# Designing a minibinder against the ferric uptake regulation protein

The target is the ferric uptake regulation protein of Pseudomonadota, a bacterial regulator of iron-responsive genes. The site spans helices and neighbouring loops, mixing arginines with acidic, polar and hydrophobic residues.

Target sequence: MPRNSVRTVDVDALLRHAEAACRRQRVSFTPIRREVFALLCRHERPAGAYDLLEELRRERPNAAPVTVYRALDFLVAAGLAHKVNALNAFTACRGSEESHRGLMLICRECSQVIELEDQRVESSIARSAADQAFETADVLVEVVGTCADCQR

The starting binder has 67 residues and meets the site with two helices: NKKLTEKEKKRFFEQFEDEFIDLVDYAKWKIRRAGGKGSEELKKKFALEFKLMFIDFLEQFRRRNNQ

Predicted structure:
């Protein structure tokens, strides 16, 4: 058995979903963005930019670090990836096509990330921003703690 | 002799083309998002990035092809 069910799930299906999302947003899913996204999809845990660069260089030996950073910046803005600031790493968005909710539970022991959609949190943030006449562009909530598996 | 074959040269240029296309699209995307505030600074920044990308490409090609 693979280590997680994502590896048994067709990465090509995730790529097709990403292509459709880019088409809806009228943005380009360039060959490099496609490759970086595919690499993220293969990682069970968030991956750092230099790990992704090393992997990308297996097929593109001349790839520069900035090539990966540009692709990641795009993928995050397009809602296809999340930056996990607590880990300085990135993960593919698997649960929500447009991840404007941005609620993540991060295990400090094993680096597992649990993505959640919680309307109560989203509404509370929106209400607080409205009370200040603040126009919200992006919301990211990171909760660092210990997952159920690591508590055992 | 470690000169690149014609097939290897073609692959080398194709990979550069991919990176060039990606930077062109990324630059357009970032400039559009800036809305005109910092767009002139971004244009200057990307002009430099294109120059550096091209110089780096030529150096890598020279090193690989003329060892």
């Amino acid at each position: 058995m693979p280590r997680n069910s994502v590896r048994t799930v067709d990465v090509d299906a995730l790529l097709r979903h990403a292509e459709a999302a880019c088409r809806r947003q009228r943005v380009s899913f360039t060959p490099i963005r496609r490759e970086v996204f595919a690499l993220l999809c293969r990682h069970e845990r968030p991956a750092g930019a230099y790990d992704l660069l090393e992997e990308l260089r297996r097929e593109r030996p001349n790839a520069a670090p900035v090539t990966v950073y540009r692709a990641l910046d795009f993928l995050v803005a397009a809602g296809l990836a999340h930056k996990v600031n607590a880990l300085n790493a990135f993960t593919a968005c698997r649960g929500s096509e447009e991840s404007h909710r941005g609620l993540m539970l991060i295990c400090r022991e094993c680096s597992q990330v649990i993505e959640l959609e919680d309307q109560r949190v989203e509404s509370s943030i929106a209400r607080s921003a409205a009370d200040q006449a603040f126009e919200t562009a992006d919301v990211l909530v990171e909760v660092v703690g210990t997952c159920a598996d690591c508590q055992r | 002799n470690k000169k690149l074959t014609e097939k290897e040269k073609k692959r080398f240029f194709e990979q550069f083309e991919d990176e060039f296309i990606d930077l062109v699209d990324y630059a357009k995307w970032k400039i559009r998002r800036a809305g005109g505030k910092g767009s002139e600074e971004l244009k200057k920044k990307f002009a430099l990035e294109f120059k550096l990308m091209f110089i780096d490409f030529l150096e890598q090609f020279r090193r690989r092809n003329n060892q």

All structures and outcomes are computed rather than measured, with each effect judged by comparing modelled interfaces. Mutations are always in the binder, and each variant is compared with the baseline, the best design so far. Only an improvement is carried forward.

## The two binder helices

Q: What does Asp18Phe + Asp22Ser do?

A: Predicted binding is greatly reduced. In helix 1, binder Asp18 forms a salt bridge with target Arg60, while binder Asp22 pairs with target Arg33 and hydrogen bonds to target Thr30. The variant cannot be placed reliably, plausibly because neither replacement offers the arginines a negative charge.

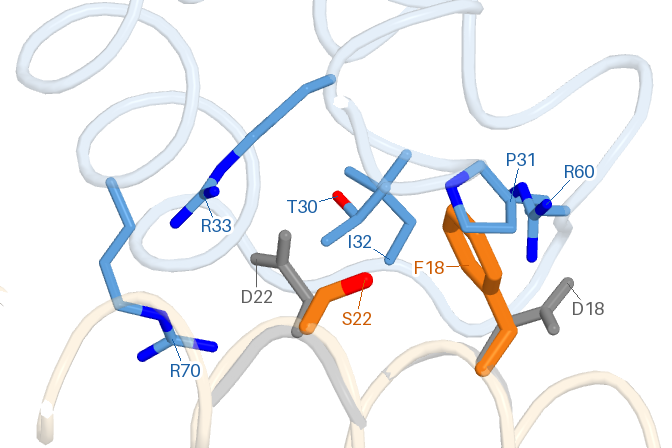
Asp18Phe + Asp22Ser is laid onto the baseline pose, with old side chains gray, new ones orange, and target residues including Thr30, Arg33 and Arg60 blue. In every panel, a dashed line is a polar contact in that particular model; a bond that most other predictions lack is treated as absent in the text.

Q: How does Trp29Phe + Leu58Lys fare?

A: It is expected to hurt. Binder Trp29 rests against target Asp73, Phe74 and Ala77, and phenylalanine keeps only the last two. Reduced coverage may outweigh a new salt bridge from binder Asp22 to target Arg70. Position 58 makes no lasting target contact, although lysine there could disturb the binder's fold.

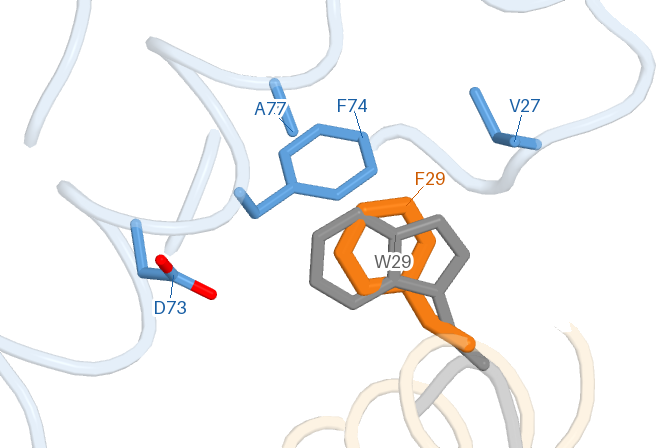
Trp29Phe is shown beside target Asp73, Phe74 and Ala77.

Q: What follows from Asp56His + Phe57Tyr?

A: Predicted binding is improved, and this variant becomes the baseline. Neither original helix 2 residue engages the target consistently. Now binder His56 hydrogen bonds to the backbone of target Asn62, and binder Tyr57 lies against the same residue. The pair probably secures this target loop, though neither mutation can be credited alone.

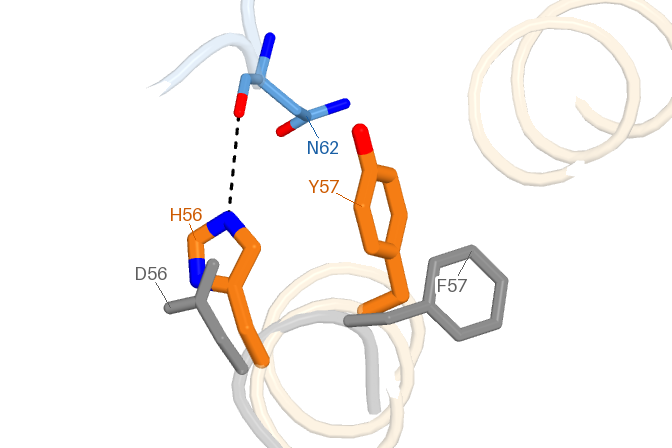
Asp56His + Phe57Tyr is shown with target Asn62.

## The middle of helix 1 and its neighbours

Q: What is the effect of Asp25Ile + Lys30Met?

A: The pair is predicted to be very damaging. Binder Asp25 hydrogen bonds to target Ser28 and pairs with target Arg33, whereas isoleucine merely leans on target Ser28 and Thr30. Methionine only grazes target Asp73, the salt-bridge partner of binder Lys30. Losing both charge pairs likely outweighs a new one between binder Glu19 and target Arg60.

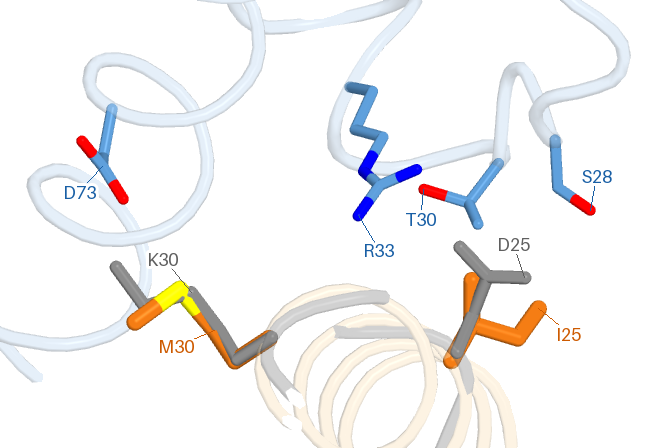
Asp25Ile + Lys30Met appears with target Ser28, Thr30, Arg33 and Asp73.

Q: How does Leu23Phe + Tyr26Arg compare?

A: It is expected to hurt badly. Binder Leu23 and Tyr26 both lie against target Arg70, and the tyrosine also hydrogen bonds to target Asp73. No dependable arrangement emerges for the variant. The new arginine may repel target Arg70, and phenylalanine may add crowding.

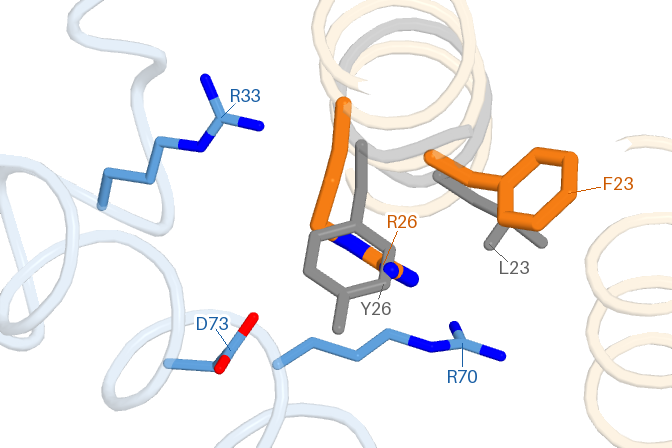
Leu23Phe + Tyr26Arg appears with target Arg33, Arg70 and Asp73.

Q: What happens with Asp25Glu + Tyr57Ile?

A: Predicted binding is reduced. Glutamate keeps the charge and touches target Ser28 and Thr30, but loses aspartate's bonds to target Ser28 and Arg33, suggesting that length matters here. Isoleucine also gives up tyrosine's contact with target Asn62, so the cost may be shared.

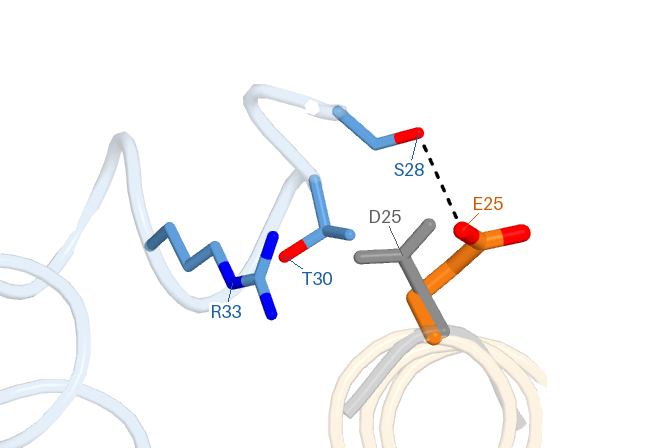
Asp25Glu is shown near target Ser28, Thr30 and Arg33.

Q: What does Tyr26Trp + Arg64Asn do?

A: This variant is predicted to be harmful. Tryptophan retains the contact with target Arg70 and the hydrogen bond to target Asp73, but no longer packs against the latter. Binder Asn64, like the arginine before it, hydrogen bonds to target Asn62. With gains as well as a loss elsewhere, the contacts do not clearly explain the result.

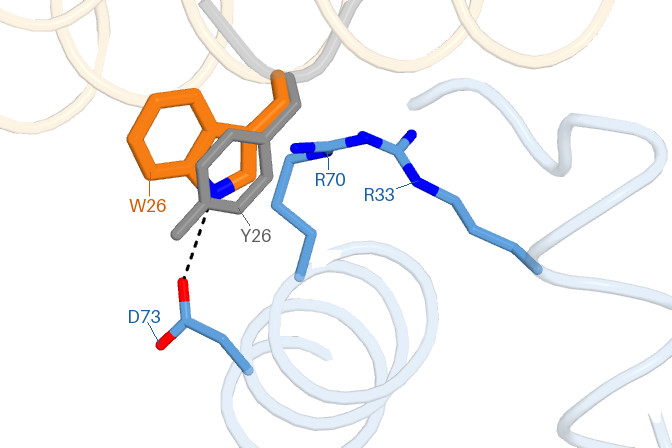
Tyr26Trp is shown near target Arg33, Arg70 and Asp73.

Q: How does Asp18Asn + Tyr26Met fare?

A: Predicted binding is sharply reduced, and the binder's placement becomes uncertain. Asparagine resembles aspartate in shape but cannot form its salt bridge with target Arg60. Methionine lacks the ring and hydroxyl that tyrosine presents to target Arg70 and Asp73. Either loss could be responsible.

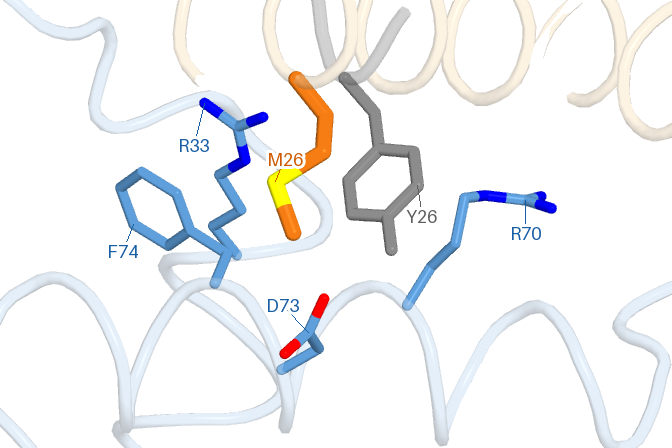
Tyr26Met appears beside target Arg33, Arg70, Asp73 and Phe74.

## The hydrophobic patch and the target's Asn62 loop

Q: What follows from Trp29Met + Arg64His?

A: The combination is expected to hurt. In this baseline, binder Trp29 covers target Phe74 and Ala77, while methionine reaches only the phenylalanine. Histidine just brushes target Asn62, losing arginine's hydrogen bond. Both replacements seem to offer too little reach.

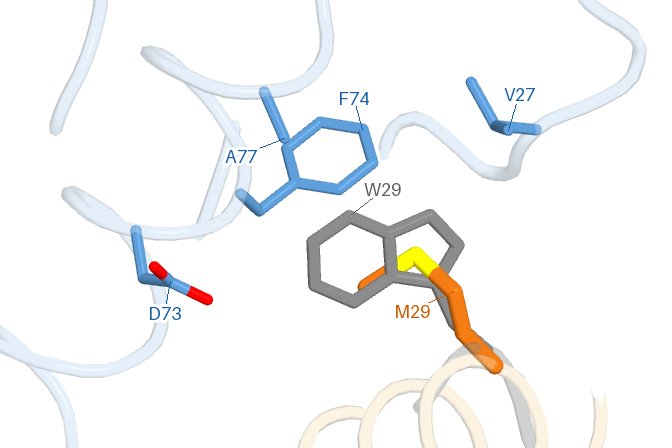
Trp29Met is shown with target Val27, Asp73, Phe74 and Ala77.

Q: What is the effect of Tyr57Gln + Gln60Ser?

A: It is predicted to be tolerated, with essentially no change, so the baseline stays. Binder Tyr57 and Gln60 both rest on target Asn62, which their replacements scarcely reach. That packing appears dispensable, hinting that binder His56 matters more to the earlier gain.

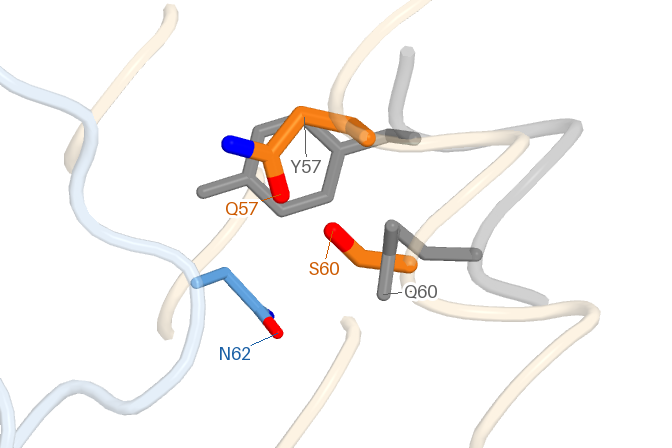
Tyr57Gln + Gln60Ser is shown beside target Asn62.

Q: How does Phe12Arg + Lys30Arg compare?

A: Predicted binding is reduced. Binder position 12 loses its contact with target Asn62. At binder position 30, arginine keeps lysine's charge but not its salt bridge with target Asp73. Binder Glu19 also loses packing against target Ile32 and Thr67, so several losses may add up.

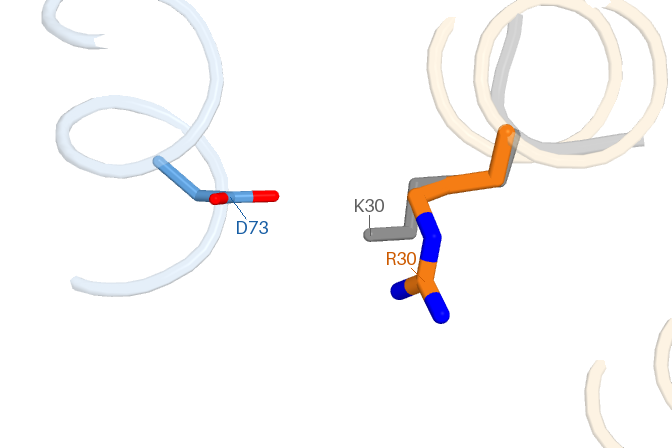
Lys30Arg appears with target Asp73.

Q: What happens with Gln15Asp + Trp29Phe?

A: The pair is predicted to be damaging. Aspartate turns glutamine's packing against target Arg60 into a salt bridge, and phenylalanine adds target Val27 to the contacts with Phe74 and Ala77. Target Arg70 gains binder Asp22 as a partner but loses binder Glu49. These contacts offer no clear explanation, although every variant replacing binder Trp29 has fared worse.

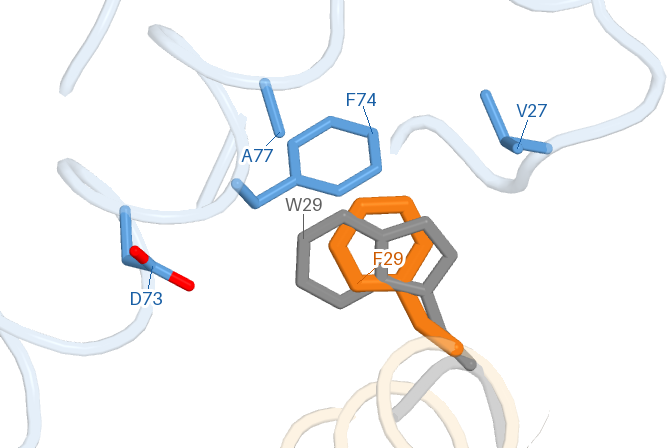
Trp29Phe appears with target Val27, Phe74 and Ala77.

## Around the target's arginines and the adjoining loop

Q: What does Gln15Thr + Asp22Phe do?

A: It is predicted to be very harmful, leaving no trustworthy model of the complex. Binder Gln15 normally lies against target Arg60, and binder Asp22 sits among target Thr30, Ile32 and Arg33. A bulky, uncharged ring probably suits that largely polar spot poorly, though threonine may contribute.

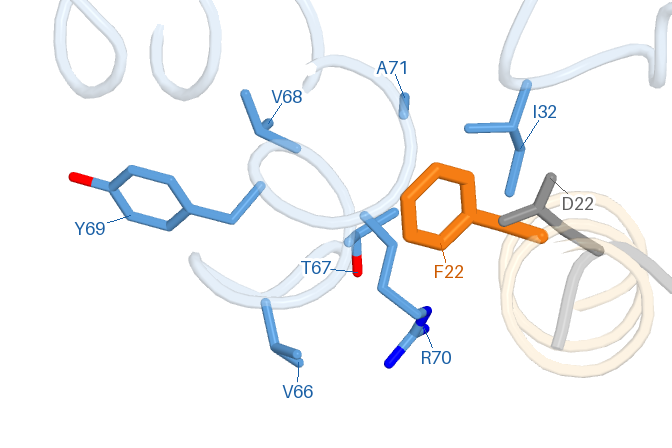
Asp22Phe is laid onto the baseline pose near target Ile32, Thr67 and Arg70.

Q: How does Asp18Tyr + Asp22Trp fare?

A: Predicted binding is greatly reduced, with no reliable placement. Neither aromatic residue can replace the salt bridges to target Arg60 and Arg33. Since variants carrying the smaller Asn18 or Ser22 also do badly, lost charge is a likelier common cause than bulk.

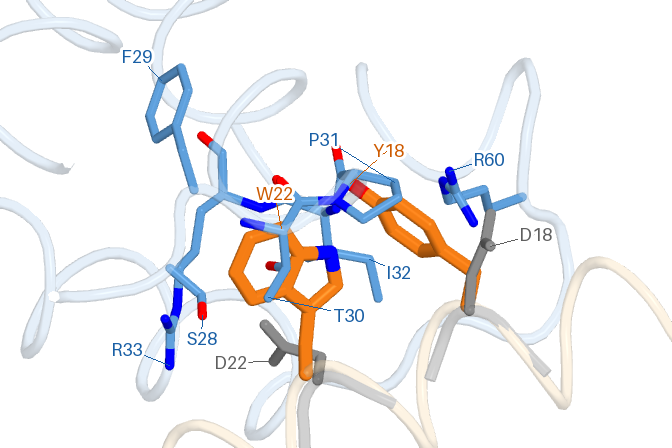
Asp18Tyr + Asp22Trp is laid onto the baseline pose near target Thr30, Pro31, Arg33 and Arg60.

Q: What follows from Asp25Ser + Tyr26Arg?

A: This variant is expected to hurt severely, and its position on the target is unresolved. Serine removes a negative partner for target Arg33, while arginine replaces the ring lying against target Arg70 and Asp73. Both make the binder more positive, which probably clashes with this arginine-rich surface.

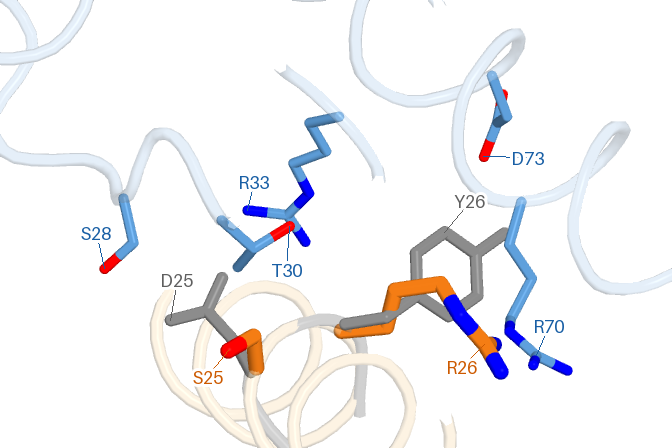
Asp25Ser + Tyr26Arg is shown with target Ser28, Arg33, Arg70 and Asp73.

Q: What is the effect of Ala47Pro + Met53Leu?

A: The pair is predicted to be advantageous and joins the baseline. Neither original helix 2 residue holds a target contact. Proline makes none either, and leucine only skims target Ala64. However, binder Glu19 now touches target Ala63 and hydrogen bonds to the backbone of target Ala64, which binder His56 also contacts. The benefit may be indirect, through a subtle reseating of the helices, and cannot be assigned to either mutation.

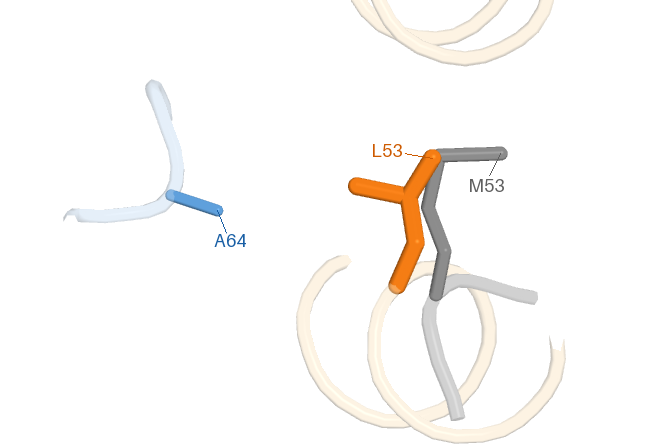
Met53Leu is shown beside target Ala64.

## The whole interface

The best design overall carries Ala47Pro + Met53Leu + Asp56His + Phe57Tyr. Its predicted binding is improved over the start, and its interface is modelled with confidence.

Final sequence: NKKLTEKEKKRFFEQFEDEFIDLVDYAKWKIRRAGGKGSEELKKKFPLEFKLLFIHYLEQFRRRNNQ

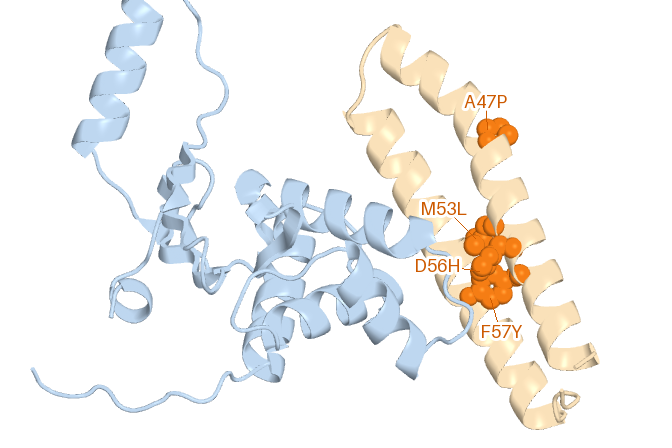
The final complex shows the target in pale blue and the binder in pale orange, with side chains that differ from the start as orange spheres.

The predictions favor an acidic face on helix 1, with binder Asp18 meeting target Arg60, and binder Asp22 and Asp25 meeting target Arg33. Further along, they favor binder Tyr26 against target Arg70 and Asp73, the broad ring of binder Trp29 over target Phe74 and Ala77, and binder Lys30 paired with target Asp73.

At the target's Asn62 loop, they favor hydrogen bonding from binder Glu19, His56 and Arg64 and packing from binder Phe12, with Pro47 and Leu53 as possible indirect support. Binder positions 57 and 60 accept smaller polar residues.

Because the mutations come in pairs, these individual preferences remain inferences. The predictions argue against neutralizing the helix 1 aspartates, placing arginine at binder position 26, shrinking binder Trp29, or assuming that a side chain of the same charge will preserve a salt bridge.